Engineer: The surface in question is a patch of helices, loops and a little strand on a VOC domain-containing protein, and the binder is a nanobody.

Target: MKITRLDHLVITTKDISKSLYFYTNILGMELDENLFNEKKRYAVKFGNSKINIHVRAGEFQPAAKNPTIGSGDLCFIVDGDINNIKKEVESKGITIEEGVVKRTGALGPIDSIYLRDPDENLIEISTYNIDVAIKD

Starting nanobody: QVQLQESGGGLVQAGGSLRLSCAASGSTISKYDMGWYRQAPGKLRELVAAILILGLIVYADSVKGRFTISRDNAKNTVYLQMNSLKAEDTAVYYCNAWRVSAESTEDYWGQGTQVTVSS

Predicted complex (target, then binder):
């Protein structure tokens, strides 16, 4: 068996309207409109992945043993200049808790900013070092 | 309790336009996600459009580019502007208001208004 990527993850929110606004309007993800239209369920999509957003712990089974609001610690990779991305996010009324700072991602060095979603999940937004992208 | 009353339905020729209104009472719609559903005879009720409390808008693929949902919180009213109507848009249109939280689900429906599109 060879796992190739993370397809999706689940978060549980106390406020679906604020959560959807954050991931769509603040972070630029897309609502899964087909899922909403067909089942009135909530998910946001980005790249080749998605986040399913549950409004109650364990509302869909099988589920995580202890789905906990605010337990998320997620890193999203973006294209572009991290300083411009920081300014964009701040212009939308989001406080940057830390950053720009240097960190290490799965493929090497990253520059990161940290912020909170409406459920106090930790959200890291990062860009890879240009040397990693150009190598070989 | 939220009470919803639809209006603006009727008979219209294909290619025509109608504007549906949903007047709410008993609470302010600013607290609710709002939507329009429709049901043709013998069919399941389906989502047409939704406008969420913070402004996210969703349309069914079959109506994108032709229908526009809007809300006017000051008038406590939600609208559905329907342009370029087709025979397949014939249905009873229902207004829906809902709010989902960890503690509760609120879900309110209007009585419906008939839209008939003649070919």
């Amino acid at each position: 068996m060879k796992i190739t990527r993370l397809d999706h993850l689940v978060i549980t929110t106390k406020d679906i309207s604020k959560s959807l606004y954050f991931y769509t309007n603040i972070l630029g993800m897309e609502l899964d409109e087909n899922l909403f239209n067909e089942k009135k369920r909530y998910a946001v999509k980005f790249g080749n992945s998605k986040i399913n957003i549950h409004v109650r712990a364990g509302e869909f089974q099988p589920a995580a043993k202890n789905p906990t609001i605010g337990s998320g610690d997620l890193c999203f990779i973006v294209d572009g200049d991290i300083n411009n991305i920081k300014k964009e996010v701040e212009s939308k009324g989001i406080t940057i808790e830390e950053g720009v700072v240097k960190r290490t991602g799965a493929l090497g060095p990253i520059d990161s900013i940290y912020l909170r979603d409406p459920d106090e999940n930790l959200i890291e937004i990062s860009t890879y070092n240009i040397d990693v992208a150009i190598k070989d | 309790q939220v009470q919803l009353q639809e209006s603006g339905g009727g008979l219209v020729q294909a290619g025509g336009s109608l504007r549906l209104s949903c007047a709410a009472s008993g609470s302010t719609i600013s607290k609710y996600d709002m939507g329009w559903y429709r049901q043709a005879p013998g069919k399941l009720r389906e989502l047409v459009a939704a406008i969420l409390i913070l402004g996210l808008i969703v349309y069914a693929d079959s109506v994108k580019g032709r229908f526009t949902i809007s809300r006017d919180n000051a008038k406590n009213t939600v609208y559905l502007q329907m342009n370029s109507l087709k025979a397949e848009d014939t249905a009873v249109y229902y207004c829906n208001a809902w709010r989902v939280s960890a503690e509760s689900t609120e879900d309110y429906w209007g009585q419906g208004t008939q839209v008939t599109v003649s070919s």

Analyst: Every structure and binding outcome here is a computed prediction, and none comes from an assay. Numbering runs sequentially along each chain, not by an antibody scheme, and swaps are always in the binder. The starting design, our running best for now, has no reliable placement on the target.

Engineer: Do I53Q and L54D in CDR2, with S101W in CDR3, make a better or a worse binder?

Analyst: A worse binder, by prediction. Two greasy CDR2 side chains become polar while CDR3 gains a bulky ring. Neither design docks convincingly, so contacts cannot explain the loss.

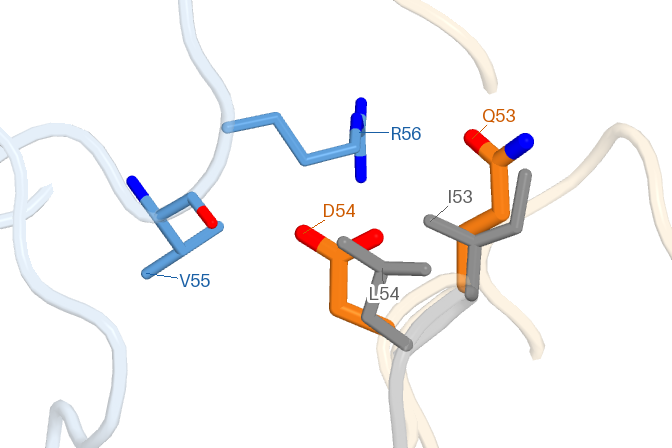
L54D and I53Q near target V55 and R56, with the old binder laid onto the new pose, old side chains gray, new ones orange and target residues blue. Only one of the repeated predictions is pictured each time, with dashes for its possible hydrogen bonds; the text counts only contacts that most of the models share.

Engineer: What does L56W in CDR2 do to complex formation?

Analyst: It is predicted to be disfavoured. Tryptophan is much larger than leucine, but with no settled pose for either, I cannot say what it meets.

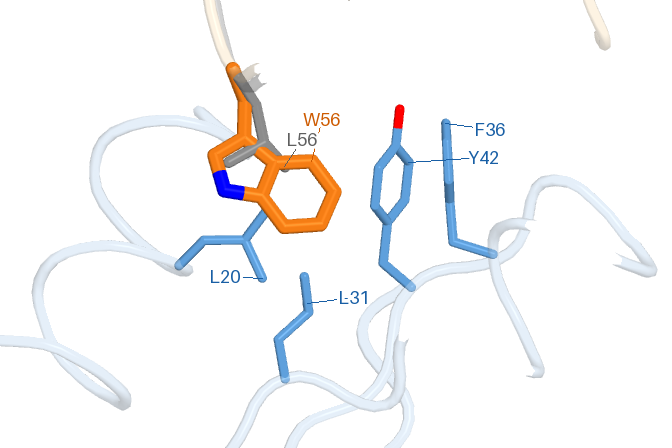
L56W near target L20, L31, F36 and Y42, with the old binder laid onto the new pose.

Engineer: Is the variant with L56A and Y59N in CDR2 and W98Y in CDR3 better, worse or the same?

Analyst: Worse, as modelled. All three side chains shrink, and the placement remains too uncertain to suggest a cause. The starting design stays.

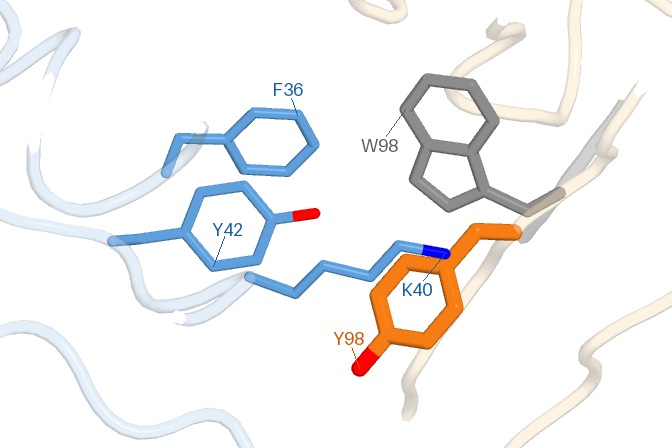
W98Y with target F36, K40 and Y42.

Engineer: What is the expected affinity change for V58T in CDR2 together with W98Y?

Analyst: A predicted increase, and both swaps enter the running best. A credible pose now appears. Binder T58 hydrogen-bonds to target E33 and N37 and rests against target E33 and F36, all helical residues, while binder Y98 lies against target K40. Threonine keeps valine's branched shape and adds a hydroxyl, which plausibly suits this partly polar spot, though the trial isolates neither swap.

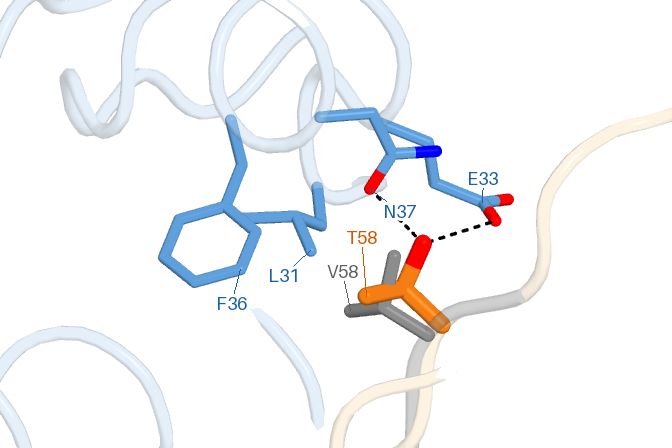
V58T with target L31, E33, F36 and N37.

Engineer: Should T58K, with S101E and S104E in CDR3, bind worse than the running best?

Analyst: Yes, far worse in the prediction, with no dependable pose. Previously, binder T58 bonded to target E33 and N37, and both serines made backbone hydrogen bonds to target R56. The new charges look complementary to those partners, but lysine may be too long for threonine's place. Any of the three could be responsible.

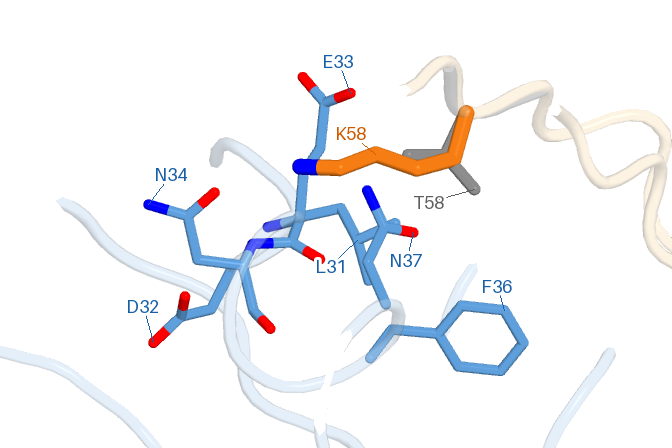
T58K near target E33, F36 and N37, with the variant laid onto the earlier design's pose.

Engineer: Do L56Y, V100M and S101E give a better or a worse binder?

Analyst: A far worse one is predicted, and its placement becomes uncertain. Binder L56 had touched target L31, V100 in CDR3 had sat against target Y42 and V55, and S101 had its backbone bond to target R56. Each replacement is larger, so crowding is possible, but no single swap can be blamed.

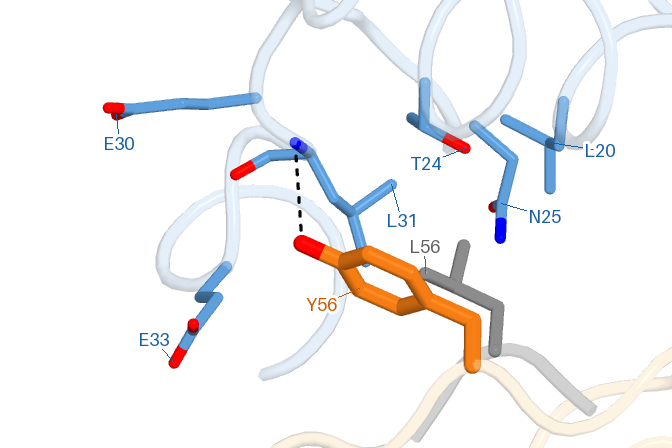
L56Y with target L20, T24, L31 and E33.

Engineer: How does Y98A alone affect complex formation?

Analyst: It is predicted to be strongly disfavoured, and the binder no longer docks reliably. The tyrosine had lain against target K40. An aromatic ring can cover the hydrocarbon stem of a lysine, whereas alanine's methyl probably leaves it exposed.

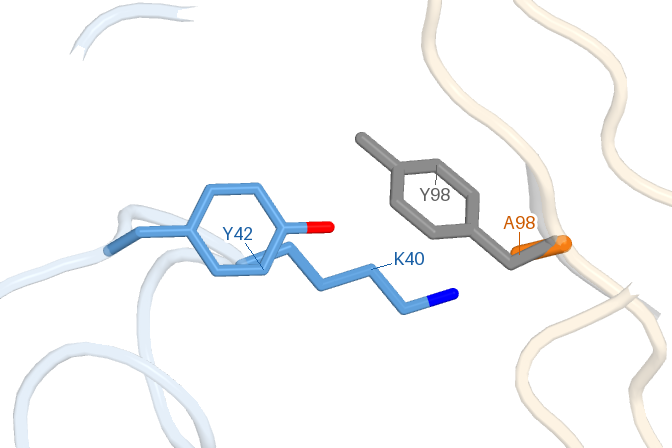
Y98A with target K40 and Y42.

Engineer: Is L56D with Y98L better, worse or the same as the running best?

Analyst: Far worse, as computed, without a trustworthy pose. Aspartate puts a charge where leucine met the nonpolar target L31, and Y98L removes the ring beside target K40. Either could account for the loss.

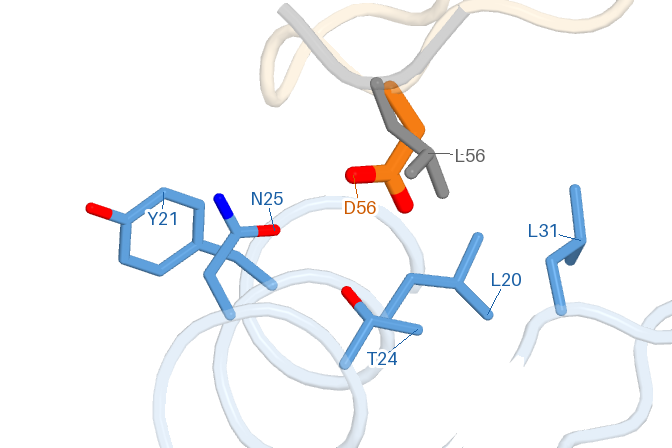
L56D near target L20, Y21, T24 and L31, with the variant laid onto the earlier design's pose.

Engineer: What affinity change is expected from L54I, I57T and S101D?

Analyst: An increase is expected, and all three are carried forward. Binder L54 touched target S17, K18 and Y21; isoleucine trades K18 for L20, perhaps a better hydrophobic match on that helix. In CDR2, T57 grazes target E33, where isoleucine had no lasting partner. Binder D101 keeps the backbone bond to target R56, and its charge may suit the arginine, though no salt bridge appears.

Elsewhere, binder T58 now also leans on target N37, while binder L47 and L56 lose touch with target F36 and L31, respectively. The credit cannot be divided among the swaps.

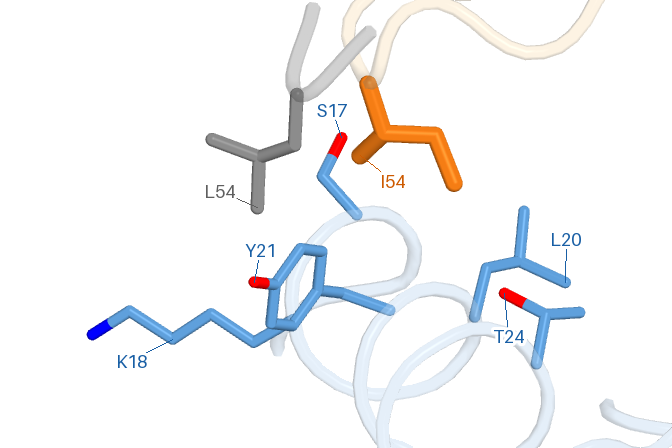
L54I with target S17, K18, L20 and Y21.

Engineer: Should L52T in CDR2 bind worse than this running best?

Analyst: Yes, it is predicted to bind worse. Both side chains touch target F36, but threonine offers the ring less nonpolar surface. Binder D33 gains contact with target F36, and binder L56 with target L31, yet target K40 loses its contact with binder Y37 and its salt bridge to binder D107. Those losses may outweigh the gains.

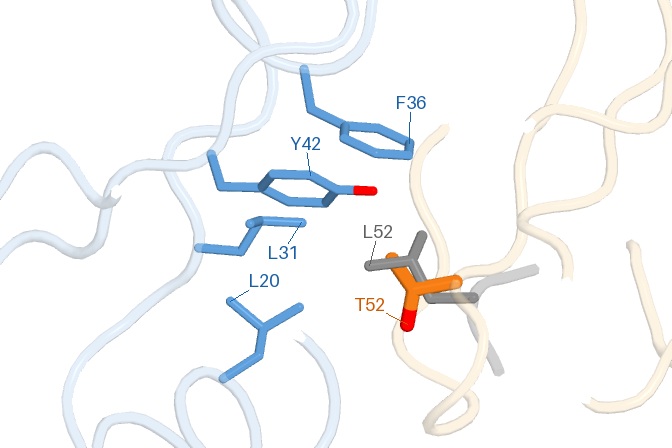
L52T with target L20, L31, F36 and Y42.

Engineer: Does N96H in CDR3 make a better or a worse binder?

Analyst: A worse binder, as modelled. Asparagine hydrogen-bonded to target K40, whereas histidine only brushes it, and the salt bridge from binder D107 disappears too. The larger ring probably disturbs the polar groups gathered around the lysine's charged tip.

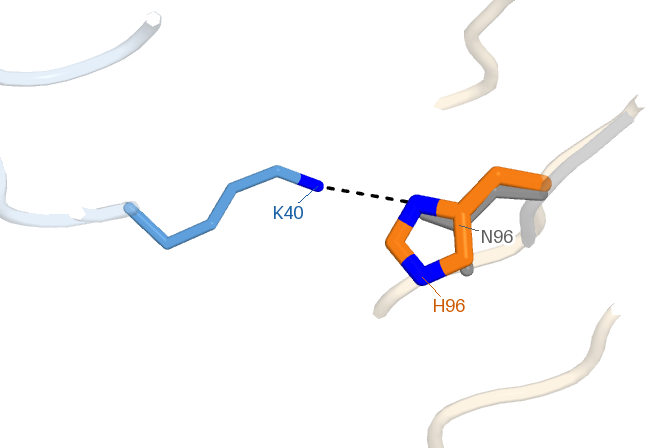
N96H with target K40.

Engineer: What happens to complex formation with D33E in CDR1 and D101Q?

Analyst: It is predicted to be disfavoured. The binder's new glutamate keeps aspartate's hydrogen bond to target Y42 and adds contact with target F36 and Y42, while Q101 retains the backbone bond to target R56. These contacts don't explain the decline, although losing a negative charge near that arginine might contribute.

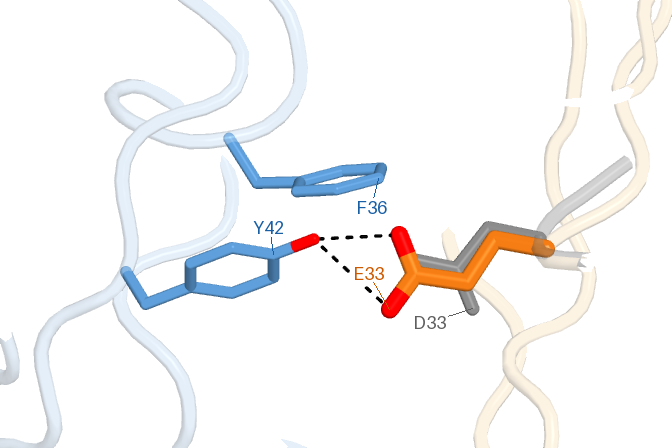
Binder D33E with target F36 and Y42.

Engineer: Is T58N better, worse or the same for binding?

Analyst: Far worse, by prediction, and the pose becomes unreliable. Threonine hydrogen-bonded to target E33 and N37 while nestling against both and against target F36. Asparagine can form hydrogen bonds too, so polarity alone seems insufficient. Threonine's compact pairing of a hydroxyl and a methyl probably matters.

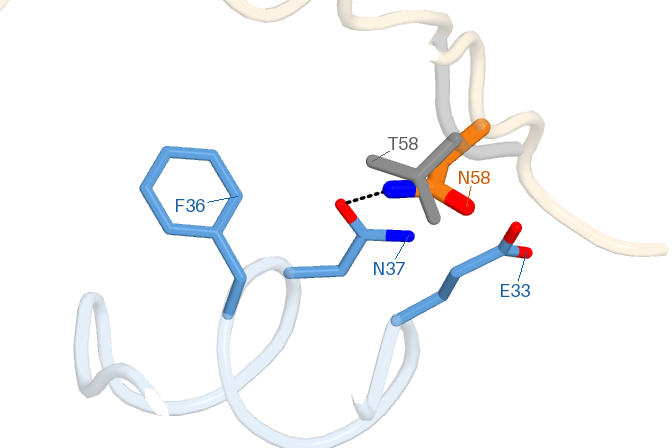
T58N with target E33, F36 and N37.

Engineer: What is the expected affinity change for I29V in CDR1?

Analyst: A computed increase, so V29 joins the running best. Neither isoleucine nor valine makes lasting contact with the target, so the interface offers no explanation. An effect on the loop's own shape is possible, but that is conjecture.

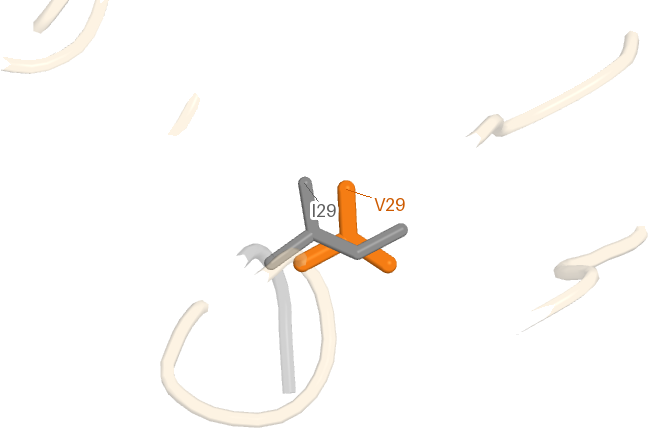
I29V, with no target residue close enough to be drawn.

Engineer: Should I54F, with T105D in CDR3, bind worse than the running best?

Analyst: Yes, weaker binding is predicted. Phenylalanine keeps isoleucine's contacts with target L20 and Y21 but loses target S17. Binder D105 replaces threonine's hydrogen bond to target R56 with a salt bridge. That looks attractive, yet the pair still loses. The ring may fit the helix less well, but this trial cannot separate the two effects.

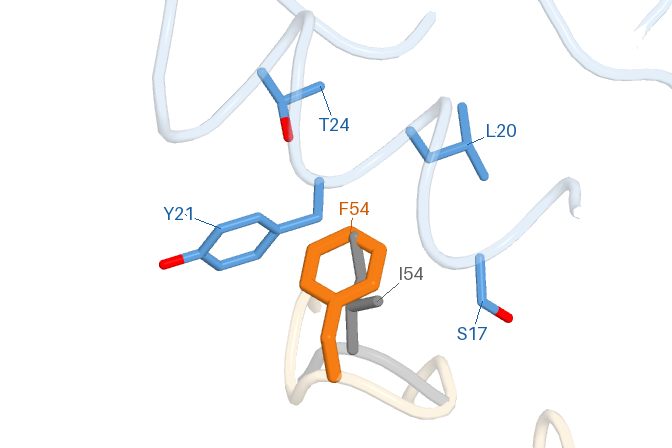
I54F with target S17, L20, Y21 and T24.

Engineer: Do T28S in CDR1, T57I and T105R make a better or a worse binder?

Analyst: A worse one, in the prediction. Binder position 28 has no regular target partner either way, and position 57 only skims target E33 with either side chain. The visible change is at 105, where a hydrogen bond to target R56 dwindles to a glancing touch. Repulsion between the arginines is a reasonable suspect, though not an isolated one.

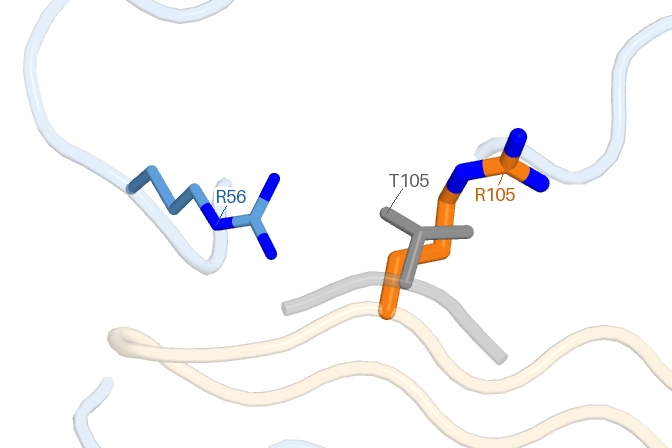
T105R with target R56.

Engineer: How do T58H and Y98D affect complex formation?

Analyst: It is predicted to be strongly disfavoured, with no convincing placement. Histidine puts a ring where threonine fitted against target E33 and F36 and bonded to target E33 and N37. Aspartate might attract target K40, but cannot cover its stem as tyrosine could. Both positions were sensitive to single swaps, so both may contribute.

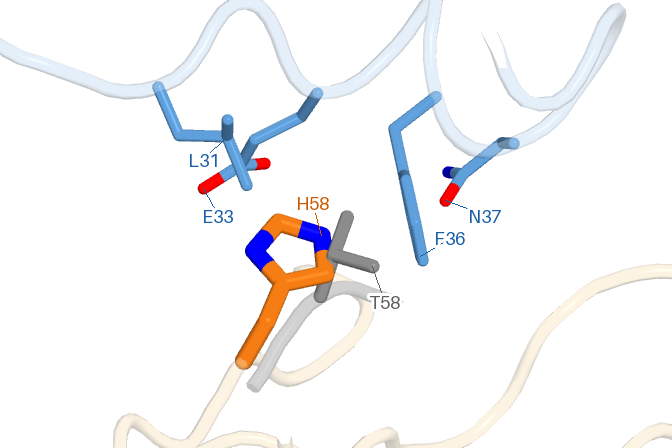
T58H with target L31, E33, F36 and N37.

Engineer: Which design is best overall?

Analyst: The one carrying I29V, L54I, I57T, V58T, W98Y and S101D. It is predicted to bind far better than the start, with moderate confidence in its interface.

Final nanobody: QVQLQESGGGLVQAGGSLRLSCAASGSTVSKYDMGWYRQAPGKLRELVAAILIIGLTTYADSVKGRFTISRDNAKNTVYLQMNSLKAEDTAVYYCNAYRVDAESTEDYWGQGTQVTVSS

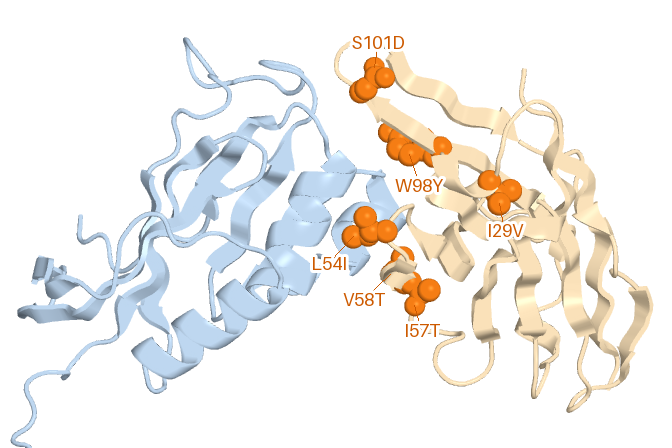
The whole final complex, with the target pale blue, the binder pale orange and side chains that differ from the start as orange spheres.

Engineer: What does this target want from a binder?

Analyst: The predictions favour a compact threonine at binder position 58, against target E33, F36 and N37, and a tyrosine ring at 98, along target K40. That lysine also takes a hydrogen bond from binder N96 and a salt bridge from binder D107, with framework Y37 alongside.

On the target's helical face, they favour aliphatic CDR2 side chains: leucine at 52 against target F36 and, less certainly, isoleucine at 54 against target S17, L20 and Y21. Binder D33 hydrogen-bonds to target Y42, and binder V100 covers target V55. Target R56 is held by backbone bonds from binder 101, 102 and 104 and a hydrogen bond from binder T105.

Single swaps argue against asparagine at 58, alanine at 98, threonine at 52 and histidine at 96. Combined swaps add more tentative warnings against bulk at 54 or 58 and arginine at 105. Overall, the predictions favour preserving close fit and existing hydrogen bonds, since adding an opposite charge is no guarantee of a gain.